# Side-chain changes in a minibinder against a DUF6415 protein

The target was a DUF6415 family natural product biosynthesis protein from an unclassified Streptomyces.

Target sequence: MAASTRADLEGVTALVRATLVPFGRKPSERDIEALTGQLLDRGEELASQVAHLRRAAGALQDWELLRTGGPERGPMGAWTYARALARTVGKMIEVLTEDDDRR

Starting binder sequence: MSSEEEEKDDERKRILVKELLMSAVEEAFDHENIEEVLEAIVEILEDSDDEEFRRLIRAIKFVLPENSENLMIALIIAVLKIVKKWDKEQ

Modelled complex:
Amino acid sequence: MAASTRADLEGVTALVRATLVPFGRKPSERDIEALTGQLLDRGEELASQVAHLRRAAGALQDWELLRTGGPERGPMGAWTYARALARTVGKMIEVLTEDDDRR
Amino acid sequence: MSSEEEEKDDERKRILVKELLMSAVEEAFDHENIEEVLEAIVEILEDSDDEEFRRLIRAIKFVLPENSENLMIALIIAVLKIVKKWDKEQ
Repeated sequence: MAASTRADLEGVTALVRATLVPFGRKPSERDIEALTGQLLDRGEELASQVAHLRRAAGALQDWELLRTGGPERGPMGAWTYARALARTVGKMIEVLTEDDDRR
Repeated sequence: MSSEEEEKDDERKRILVKELLMSAVEEAFDHENIEEVLEAIVEILEDSDDEEFRRLIRAIKFVLPENSENLMIALIIAVLKIVKKWDKEQ
């Protein structure tokens, strides 16, 4: 369980970094869709793990707004959405990591 | 669309605008990326009736044709001040 959790965080961190490349180096539409799908899956798992942490409240509010509202139209809308998801996932990772460190 | 749904949609748009601004800052205000960021902000906000968003759109549309890096940077700095106000309206 603990080792699986750490492996999950490393993988999700890599996903965030793969998404948050320079804005002008927009990936293909197919790659953006894949990143978005992975971010939605991993982010929902993280949201459940941080749901009771007060320090996650802002990130969780942002997550729910993004998840339910979706992207704006067009390729820039999809790219911005994927990046916003990644940013919010990154915040949840930070909260979870800081919670572990405070033991 | 109900008033509550419209407010949530505007909040989602604020999150997306914040991401675009972060991208501009992280890339040290590269001119080509600044234009794309400003254009994306307009596209995100243009469907909203929010008066602050409409004013922001008008400012961006005034600055973009000038093709001036200094004006675009000044605009993004002004928008960052607006974004900070959004965080305080909780």

All structures and binding outcomes described here were computed, not measured.

## Trial 1: K18R and E27A

Honestly, the K18R/E27A mutant looked like an improvement in the predictions, and it became the running best. Binder Lys18 had lacked a steady partner, whereas Arg18 formed a salt bridge with target Asp62. Binder Ala27 gave up the glutamate's packing against target Pro22 and Phe23 and its hydrogen bond to the Phe23 backbone. The new bridge may have outweighed those losses, but neither change was tested alone.

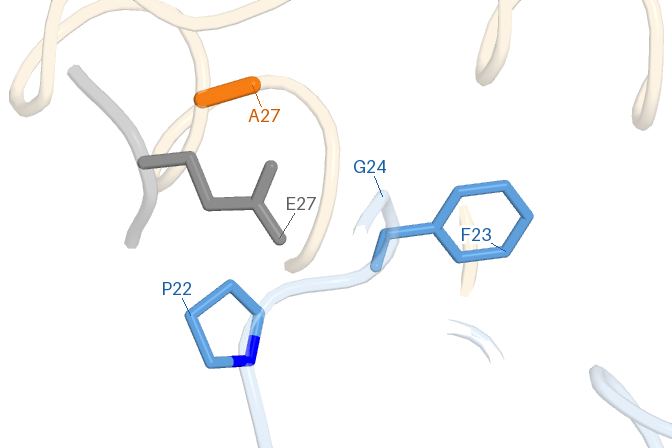
E27A, with the old side chain in gray, the new one in orange, and target Pro22, Phe23 and Gly24 in blue. Here and below, any dashes link polar atoms that lie close in one sampled model; the text goes by what most predictions agree on, which may be fewer bonds.

## Trial 2: I15A, E19R and E43Q

The I15A/E19R/E43Q variant was predicted to leave the binder far less able to bind, and it was dropped. No reliable complex emerged, so only the old contacts offered clues. Binder Ile15 had rested against target Asp62, Leu65 and Leu66, and binder Glu43 against target Met76. Binder Glu19 had paired with target Arg83 and Arg87, which would probably repel an arginine.

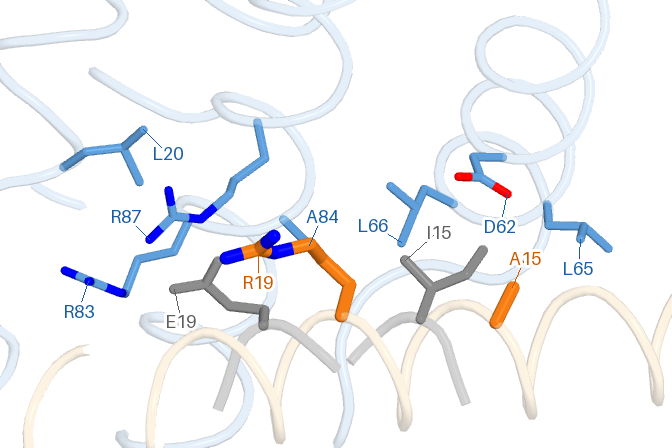
E19R and I15A overlaid on the earlier design's pose, with target Asp62, Leu65, Leu66, Arg83 and Arg87.

## Trial 3: K8R, K13E and V37I

The K8R/K13E/V37I variant's predicted affinity was lower than that of the running best, which stayed in place. Binder Arg8 and Ile37 kept their predecessors' contacts with target Leu65 and Phe23, respectively. Binder Glu13, however, put a negative charge near target Glu72, which the lysine had only grazed. That repulsion was a plausible cause, though it was not isolated.

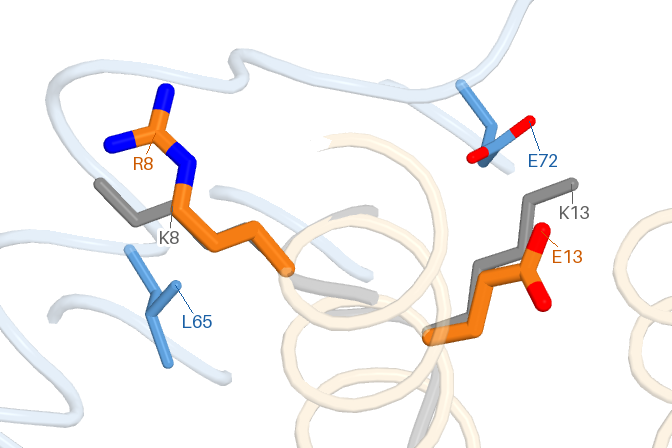
K8R and K13E beside target Leu65 and Glu72.

## Trial 4: K8F, E11D and E19K

Against the target, the K8F/E11D/E19K form was computed to perform far worse than the running best and was discarded. It could not be placed with confidence. Binder Lys8 and Glu11 had both leaned on target Leu65, and that packing may have suffered. E19K also reversed a charge facing target Arg83 and Arg87, as E19R had.

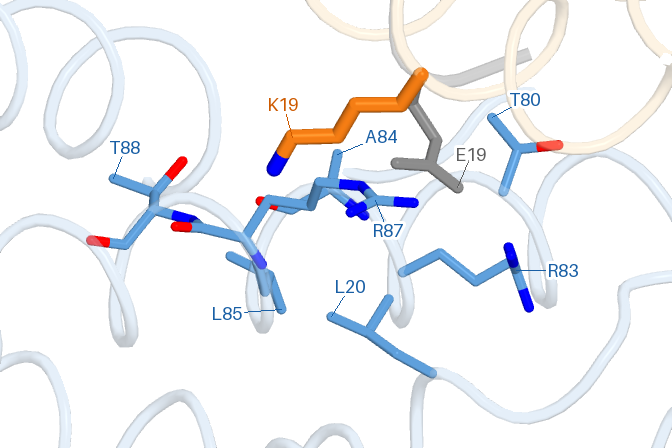
E19K overlaid on the earlier design's pose, with target Arg83, Ala84 and Arg87.

## Trial 5: L16T and E43R

The modelled L16T/E43R mutant looked like a large step backward and was not kept. Binder Leu16 had packed against target Thr80, but the shorter, more polar threonine only brushed target Leu66, Thr80 and Ala84, suggesting an underfilled space. Binder Arg43 lost the glutamate's contact with target Met76. The unchanged binder Arg12 also lost its polar links to target Gly70 and Glu72.

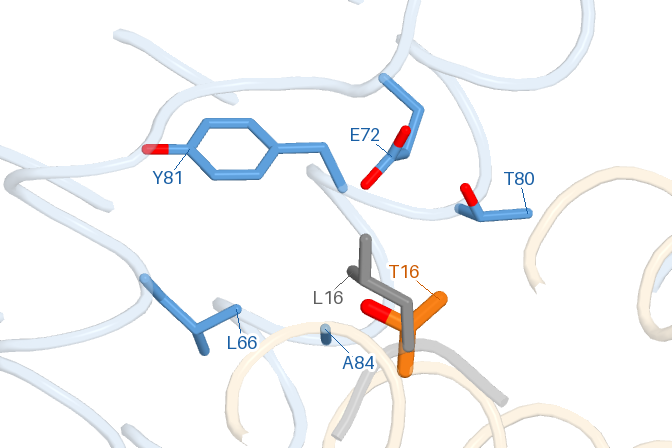
L16T among target Leu66, Thr80, Tyr81 and Ala84.

## Trial 6: R12F, L20T and E43V

The R12F/L20T/E43V variant was expected to be much less able to bind, and it was set aside without a dependable bound structure. Binder Arg12 had formed a hydrogen bond to the target's Gly70 backbone and a salt bridge with its Glu72, neither of which a phenylalanine side chain can supply. The other changes altered binder residues that had touched target Phe23, Thr80 and Met76, so the blame could not be assigned.

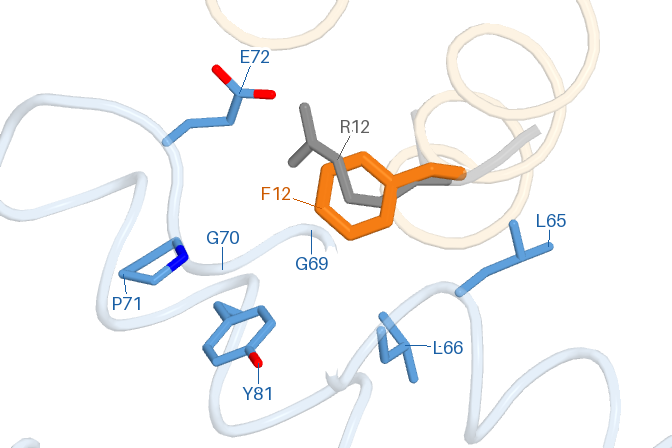
R12F near target Gly69, Gly70 and Glu72.

## Trial 7: L16Q and L20Q

Seemingly, the L16Q/L20Q variant's affinity, as computed, was far below that of the running best, and it went no further. No trustworthy binding arrangement was found. Both binder leucines had lain against target Thr80, and binder Leu20 also against target Phe23. Burying a polar amide is costly unless it finds hydrogen-bond partners, which may explain the result.

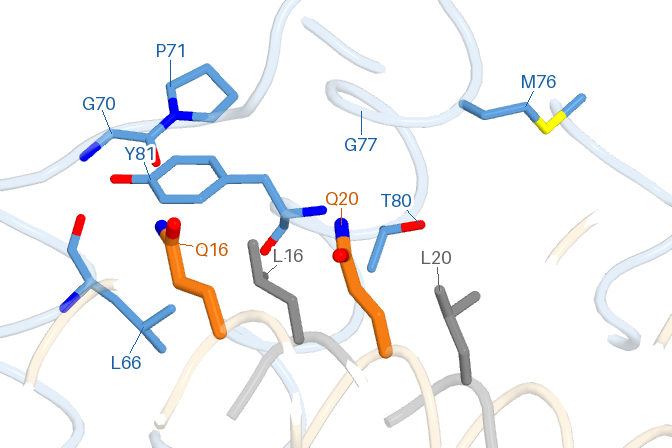
L16Q and L20Q overlaid on the earlier design's pose, with target Leu66, Met76, Thr80 and Tyr81.

## Trial 8: S23L, V63A and E69K

The S23L/V63A/E69K form was predicted to perform better than the running best, and all three changes were carried forward. Binder Ser23 had touched target Phe23 and hydrogen-bonded to target Arg83. Leucine traded that bond for broader packing against target Phe23, Trp79 and Arg83, although binder Glu26 lost its bridge to target Arg87. Binder positions 63 and 69 made no lasting target contact, leaving the leucine the likeliest, though unproven, contributor.

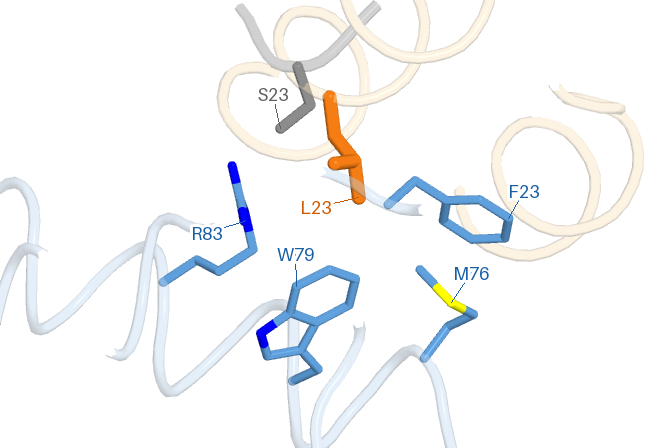
S23L with target Phe23, Met76, Trp79 and Arg83.

## Trial 9: R12K

Honestly, the R12K mutant looked like a wash in the predictions, so arginine stayed. Binder Lys12 preserved the salt bridge with target Glu72 and the hydrogen bond to the target's Gly70 backbone. It added a bond to the backbone of target Gly69 but no longer rested on target Leu65. Either long, positive side chain apparently suited this loop.

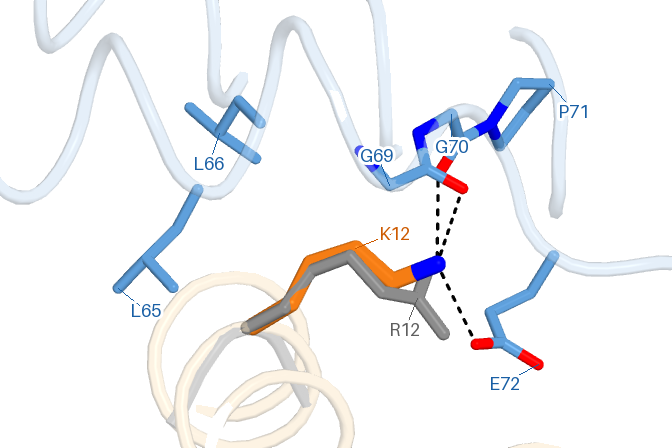
R12K alongside target Leu65, Gly69, Gly70 and Glu72.

## Trial 10: L23K

The L23K variant was predicted to leave the binder far less able to bind, and leucine was retained. Binder Lys23 still met target Phe23 but lost the packing against target Trp79 and Arg83. This lone change pointed to a need for nonpolar bulk here, perhaps because a lysine's charge is hard to bury and unwelcome beside an arginine.

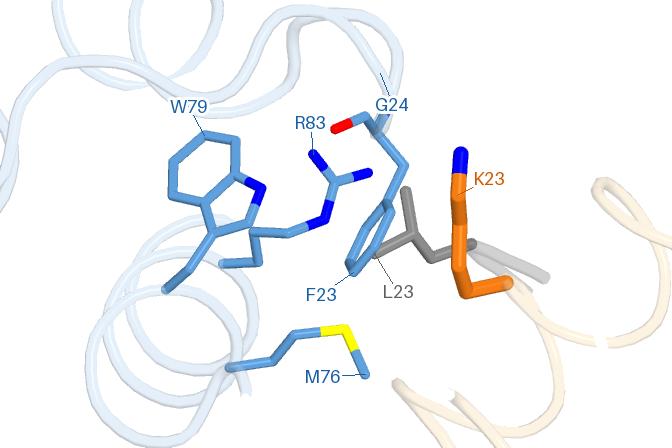
L23K near target Phe23, Trp79 and Arg83.

## Trial 11: E19T

The E19T variant's modelled affinity was lower than that of the running best, so it was passed over. Binder Thr19 contacted target Thr80, Arg83, Ala84 and Arg87, but could not form the glutamate's salt bridges with those arginines. The extra packing apparently failed to compensate, and threonine's branching close to the backbone also tends to suit helices poorly.

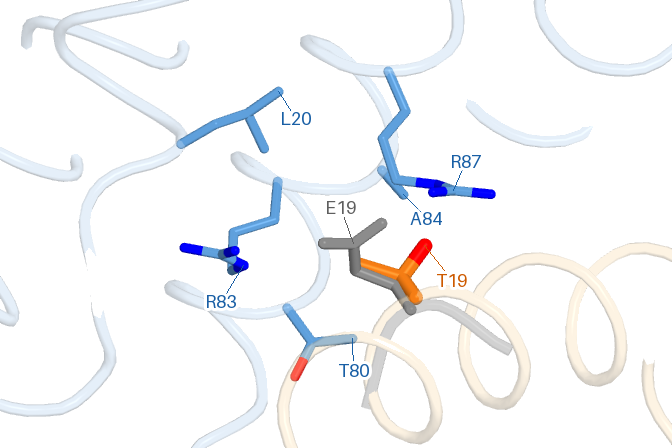
E19T facing target Thr80, Arg83, Ala84 and Arg87.

## Trial 12: M22W and E36W

Against the target, the M22W/E36W form performed worse than the running best in the calculations and was dropped. Binder Met22 had packed along target Arg87, which the tryptophan scarcely reached. At binder position 36, the contact moved from target Met76 to target Phe23. The larger rings seemed to add bulk without a better fit.

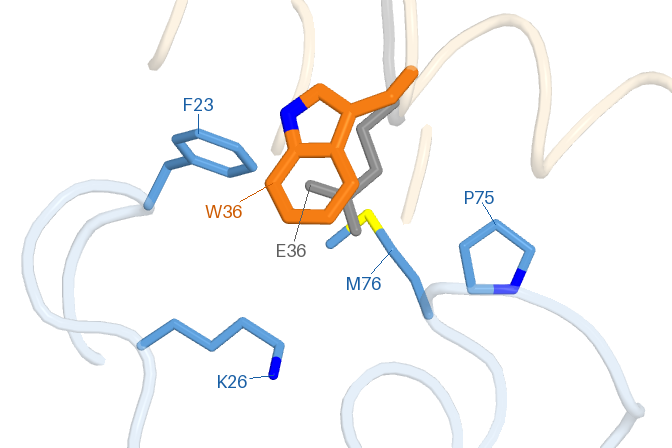
E36W with target Phe23, Lys26, Pro75 and Met76.

## Trial 13: E19A

The E19A mutant looked like an improvement in predicted binding and became the running best. Binder Ala19 gave up the salt bridges to target Arg83 and Arg87. Instead, it sat against target Arg83 and Ala84, with its backbone hydrogen-bonded to Arg83. Binder Leu23 also reached target Pro22, and binder Lys13 paired with target Glu72. A small, helix-friendly residue may have allowed a closer fit than either glutamate or threonine.

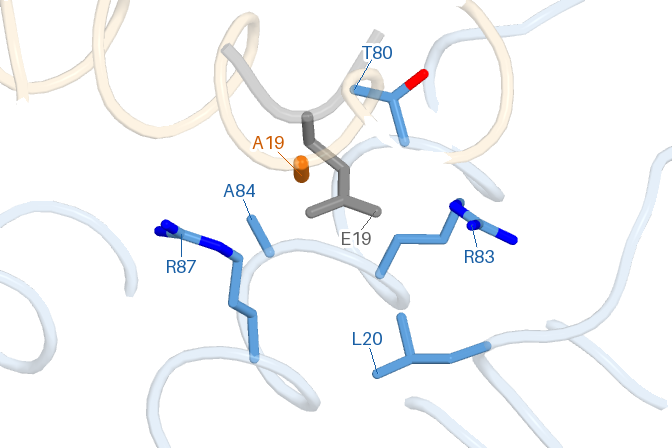
E19A beside target Thr80, Arg83, Ala84 and Arg87.

## Trial 14: A19E, N67K and I76A

The A19E/N67K/I76A variant was computed to be far less able to bind and was discarded. Binder Glu19 recovered its bridges to target Arg83 and Arg87 but lost the backbone hydrogen bond. Binder Leu23 and Glu26 also lost links to target Pro22 and Phe23, respectively. Binder positions 67 and 76 had no steady target contact, so any effect there was presumably indirect, perhaps through the fold.

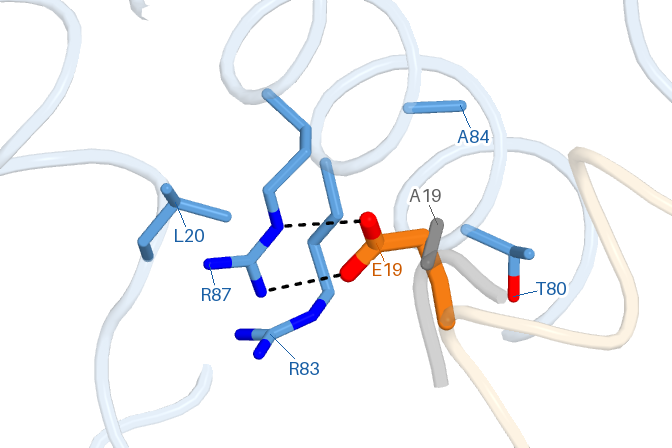
A19E with target Thr80, Arg83, Ala84 and Arg87.

## Trial 15: L16F, R18Q and N33Y

Seemingly, the L16F/R18Q/N33Y variant's predicted affinity was about the same as that of the running best, which stood. Binder Phe16 kept the leucine's contacts with target Thr80 and Tyr81 and added target Leu66, Glu72 and Ala84. Binder Gln18 replaced a like-charge encounter with target Arg87 with a hydrogen bond, while binder position 33 stayed against target Phe23. However, binder Arg12 and Lys13 lost their polar links to the target's Gly70–Glu72 stretch, possibly cancelling the gains.

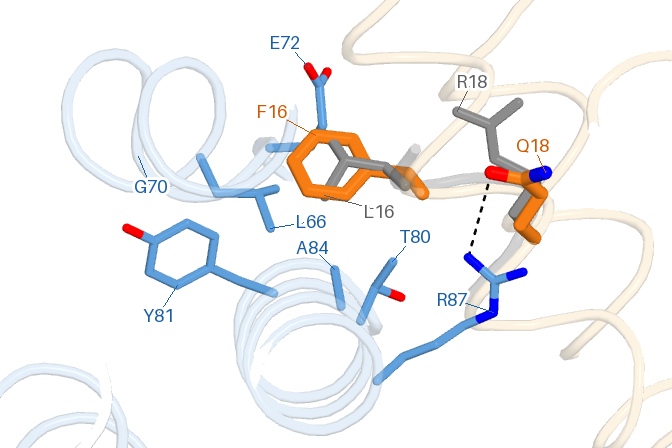
L16F and R18Q among target Leu66, Glu72, Thr80, Tyr81 and Arg87.

## Trial 16: E26N, E36D and E43Q

The E26N/E36D/E43Q form was predicted to perform far worse than the running best and was not kept. Binder Asn26 lost the glutamate's packing against target Pro22 and its hydrogen bond to the target's Phe23 backbone. Binder Asp36 still met that phenylalanine, and binder position 43 remained marginal. Binder Leu16 and Ala19 parted from target Thr80 and Arg83, respectively, suggesting that the first helix had shifted.

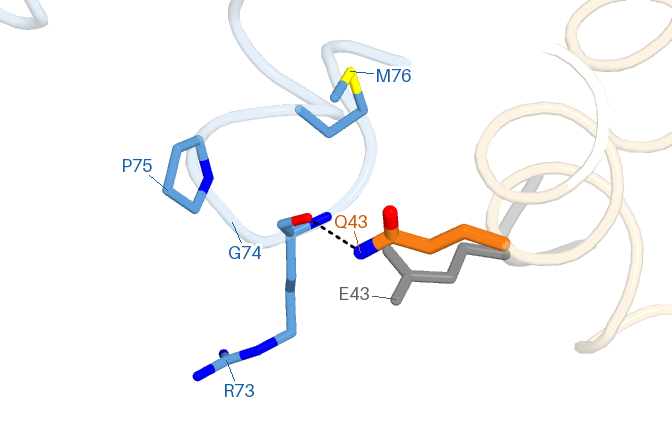
E43Q near target Arg73, Gly74, Pro75 and Met76.

## Trial 17: A19E, V25F and E43Y

As modelled, the A19E/V25F/E43Y mutant looked like a step backward, and the running best remained. Binder Glu19 again exchanged the backbone hydrogen bond for bridges to target Arg83 and Arg87. Binder Tyr43 settled against target Arg73, Gly74 and Pro75, which the glutamate had only skimmed, while binder Phe25 found no steady partner. Any benefit from the added packing was apparently outweighed.

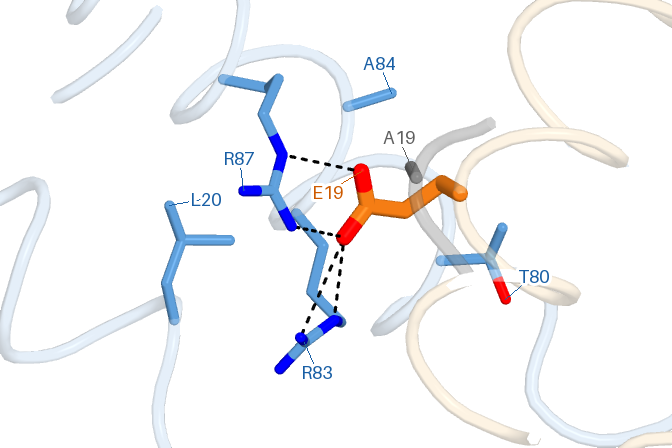
A19E alongside target Arg83, Ala84 and Arg87.

## Trial 18: R12N, I15T and L23Q

The R12N/I15T/L23Q variant was expected to leave the binder much less able to bind, and it was dropped with no credible complex to inspect. Asparagine lacked the charge with which binder Arg12 had paired with target Glu72. Polar residues also replaced binder Ile15, which had met target Leu65 and Leu66, and binder Leu23, which had met target Phe23 and Trp79. Any of these losses could have contributed.

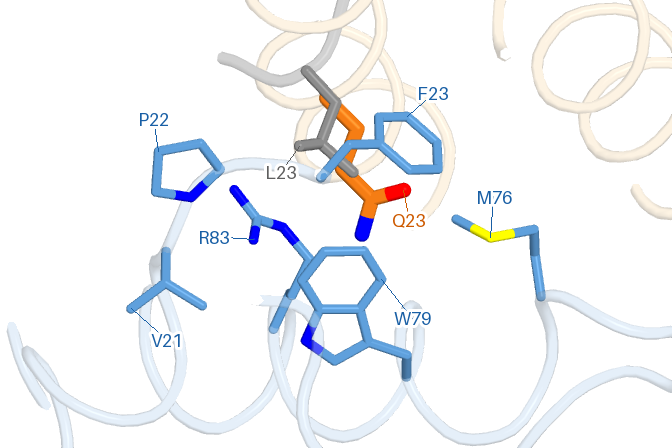
L23Q overlaid on the earlier design's pose, with target Pro22, Phe23, Trp79 and Arg83.

## Trial 19: A19E and E36M

The A19E/E36M variant's computed affinity was far lower than that of the running best, and it was set aside. Binder Met36 kept the contact with target Phe23 and added target Met76. Binder Glu19 bridged to target Arg83 and Arg87, but its backbone hydrogen bond disappeared, as did binder Leu23's contact with target Pro22. This echoed the other returns to glutamate, though the contacts did not explain the size of the drop.

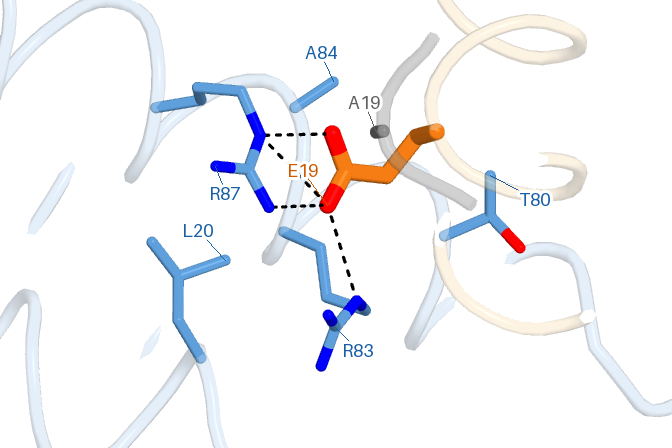
A19E facing target Thr80, Arg83, Ala84 and Arg87.

## The final design

The overall best was the design from trial 13, carrying K18R, E19A, S23L, E27A, V63A and E69K. It was predicted to be far better than the starting binder, and its interface was modelled with confidence.

Final binder sequence: MSSEEEEKDDERKRILVRALLMLAVEAAFDHENIEEVLEAIVEILEDSDDEEFRRLIRAIKFALPENSKNLMIALIIAVLKIVKKWDKEQ

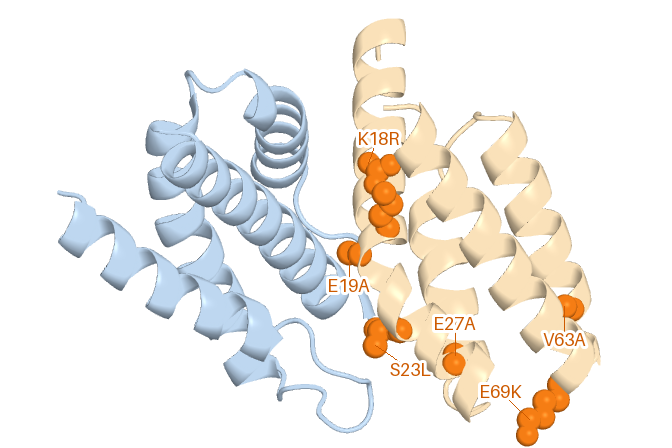
The whole final complex, with the target in pale blue, the binder in pale orange, and side chains that differ from the start as orange spheres.

## What this target wants from a binder

The predictions favored an interface carried mainly by the binder's first helix. Single changes gave the firmest lessons. Binder position 23 favored leucine, packed among target Pro22, Phe23, Trp79 and Arg83. Binder position 19 did best with alanine against target Arg83 and Ala84, ahead of salt-bridging glutamate, which in turn beat threonine. Binder position 12 accepted arginine or lysine to engage target Glu72 and the neighboring backbone.

Combined changes gave more tentative guidance. They favored hydrophobic residues at binder positions 15, 16 and 20, facing target Leu65, Leu66, Thr80 and Tyr81, with apparent room for phenylalanine at 16. They also supported keeping binder Glu26 by the target's Phe23 backbone and binder Lys13 near target Glu72.

The predictions argued against lysine at binder position 23 and, less directly, against positive charge at 19, negative charge at 13, uncharged residues at 12, and polar replacements along the hydrophobic face. Neither extra bulk nor extra salt bridges reliably improved predicted binding, which seemed to depend more on how the whole helix fitted.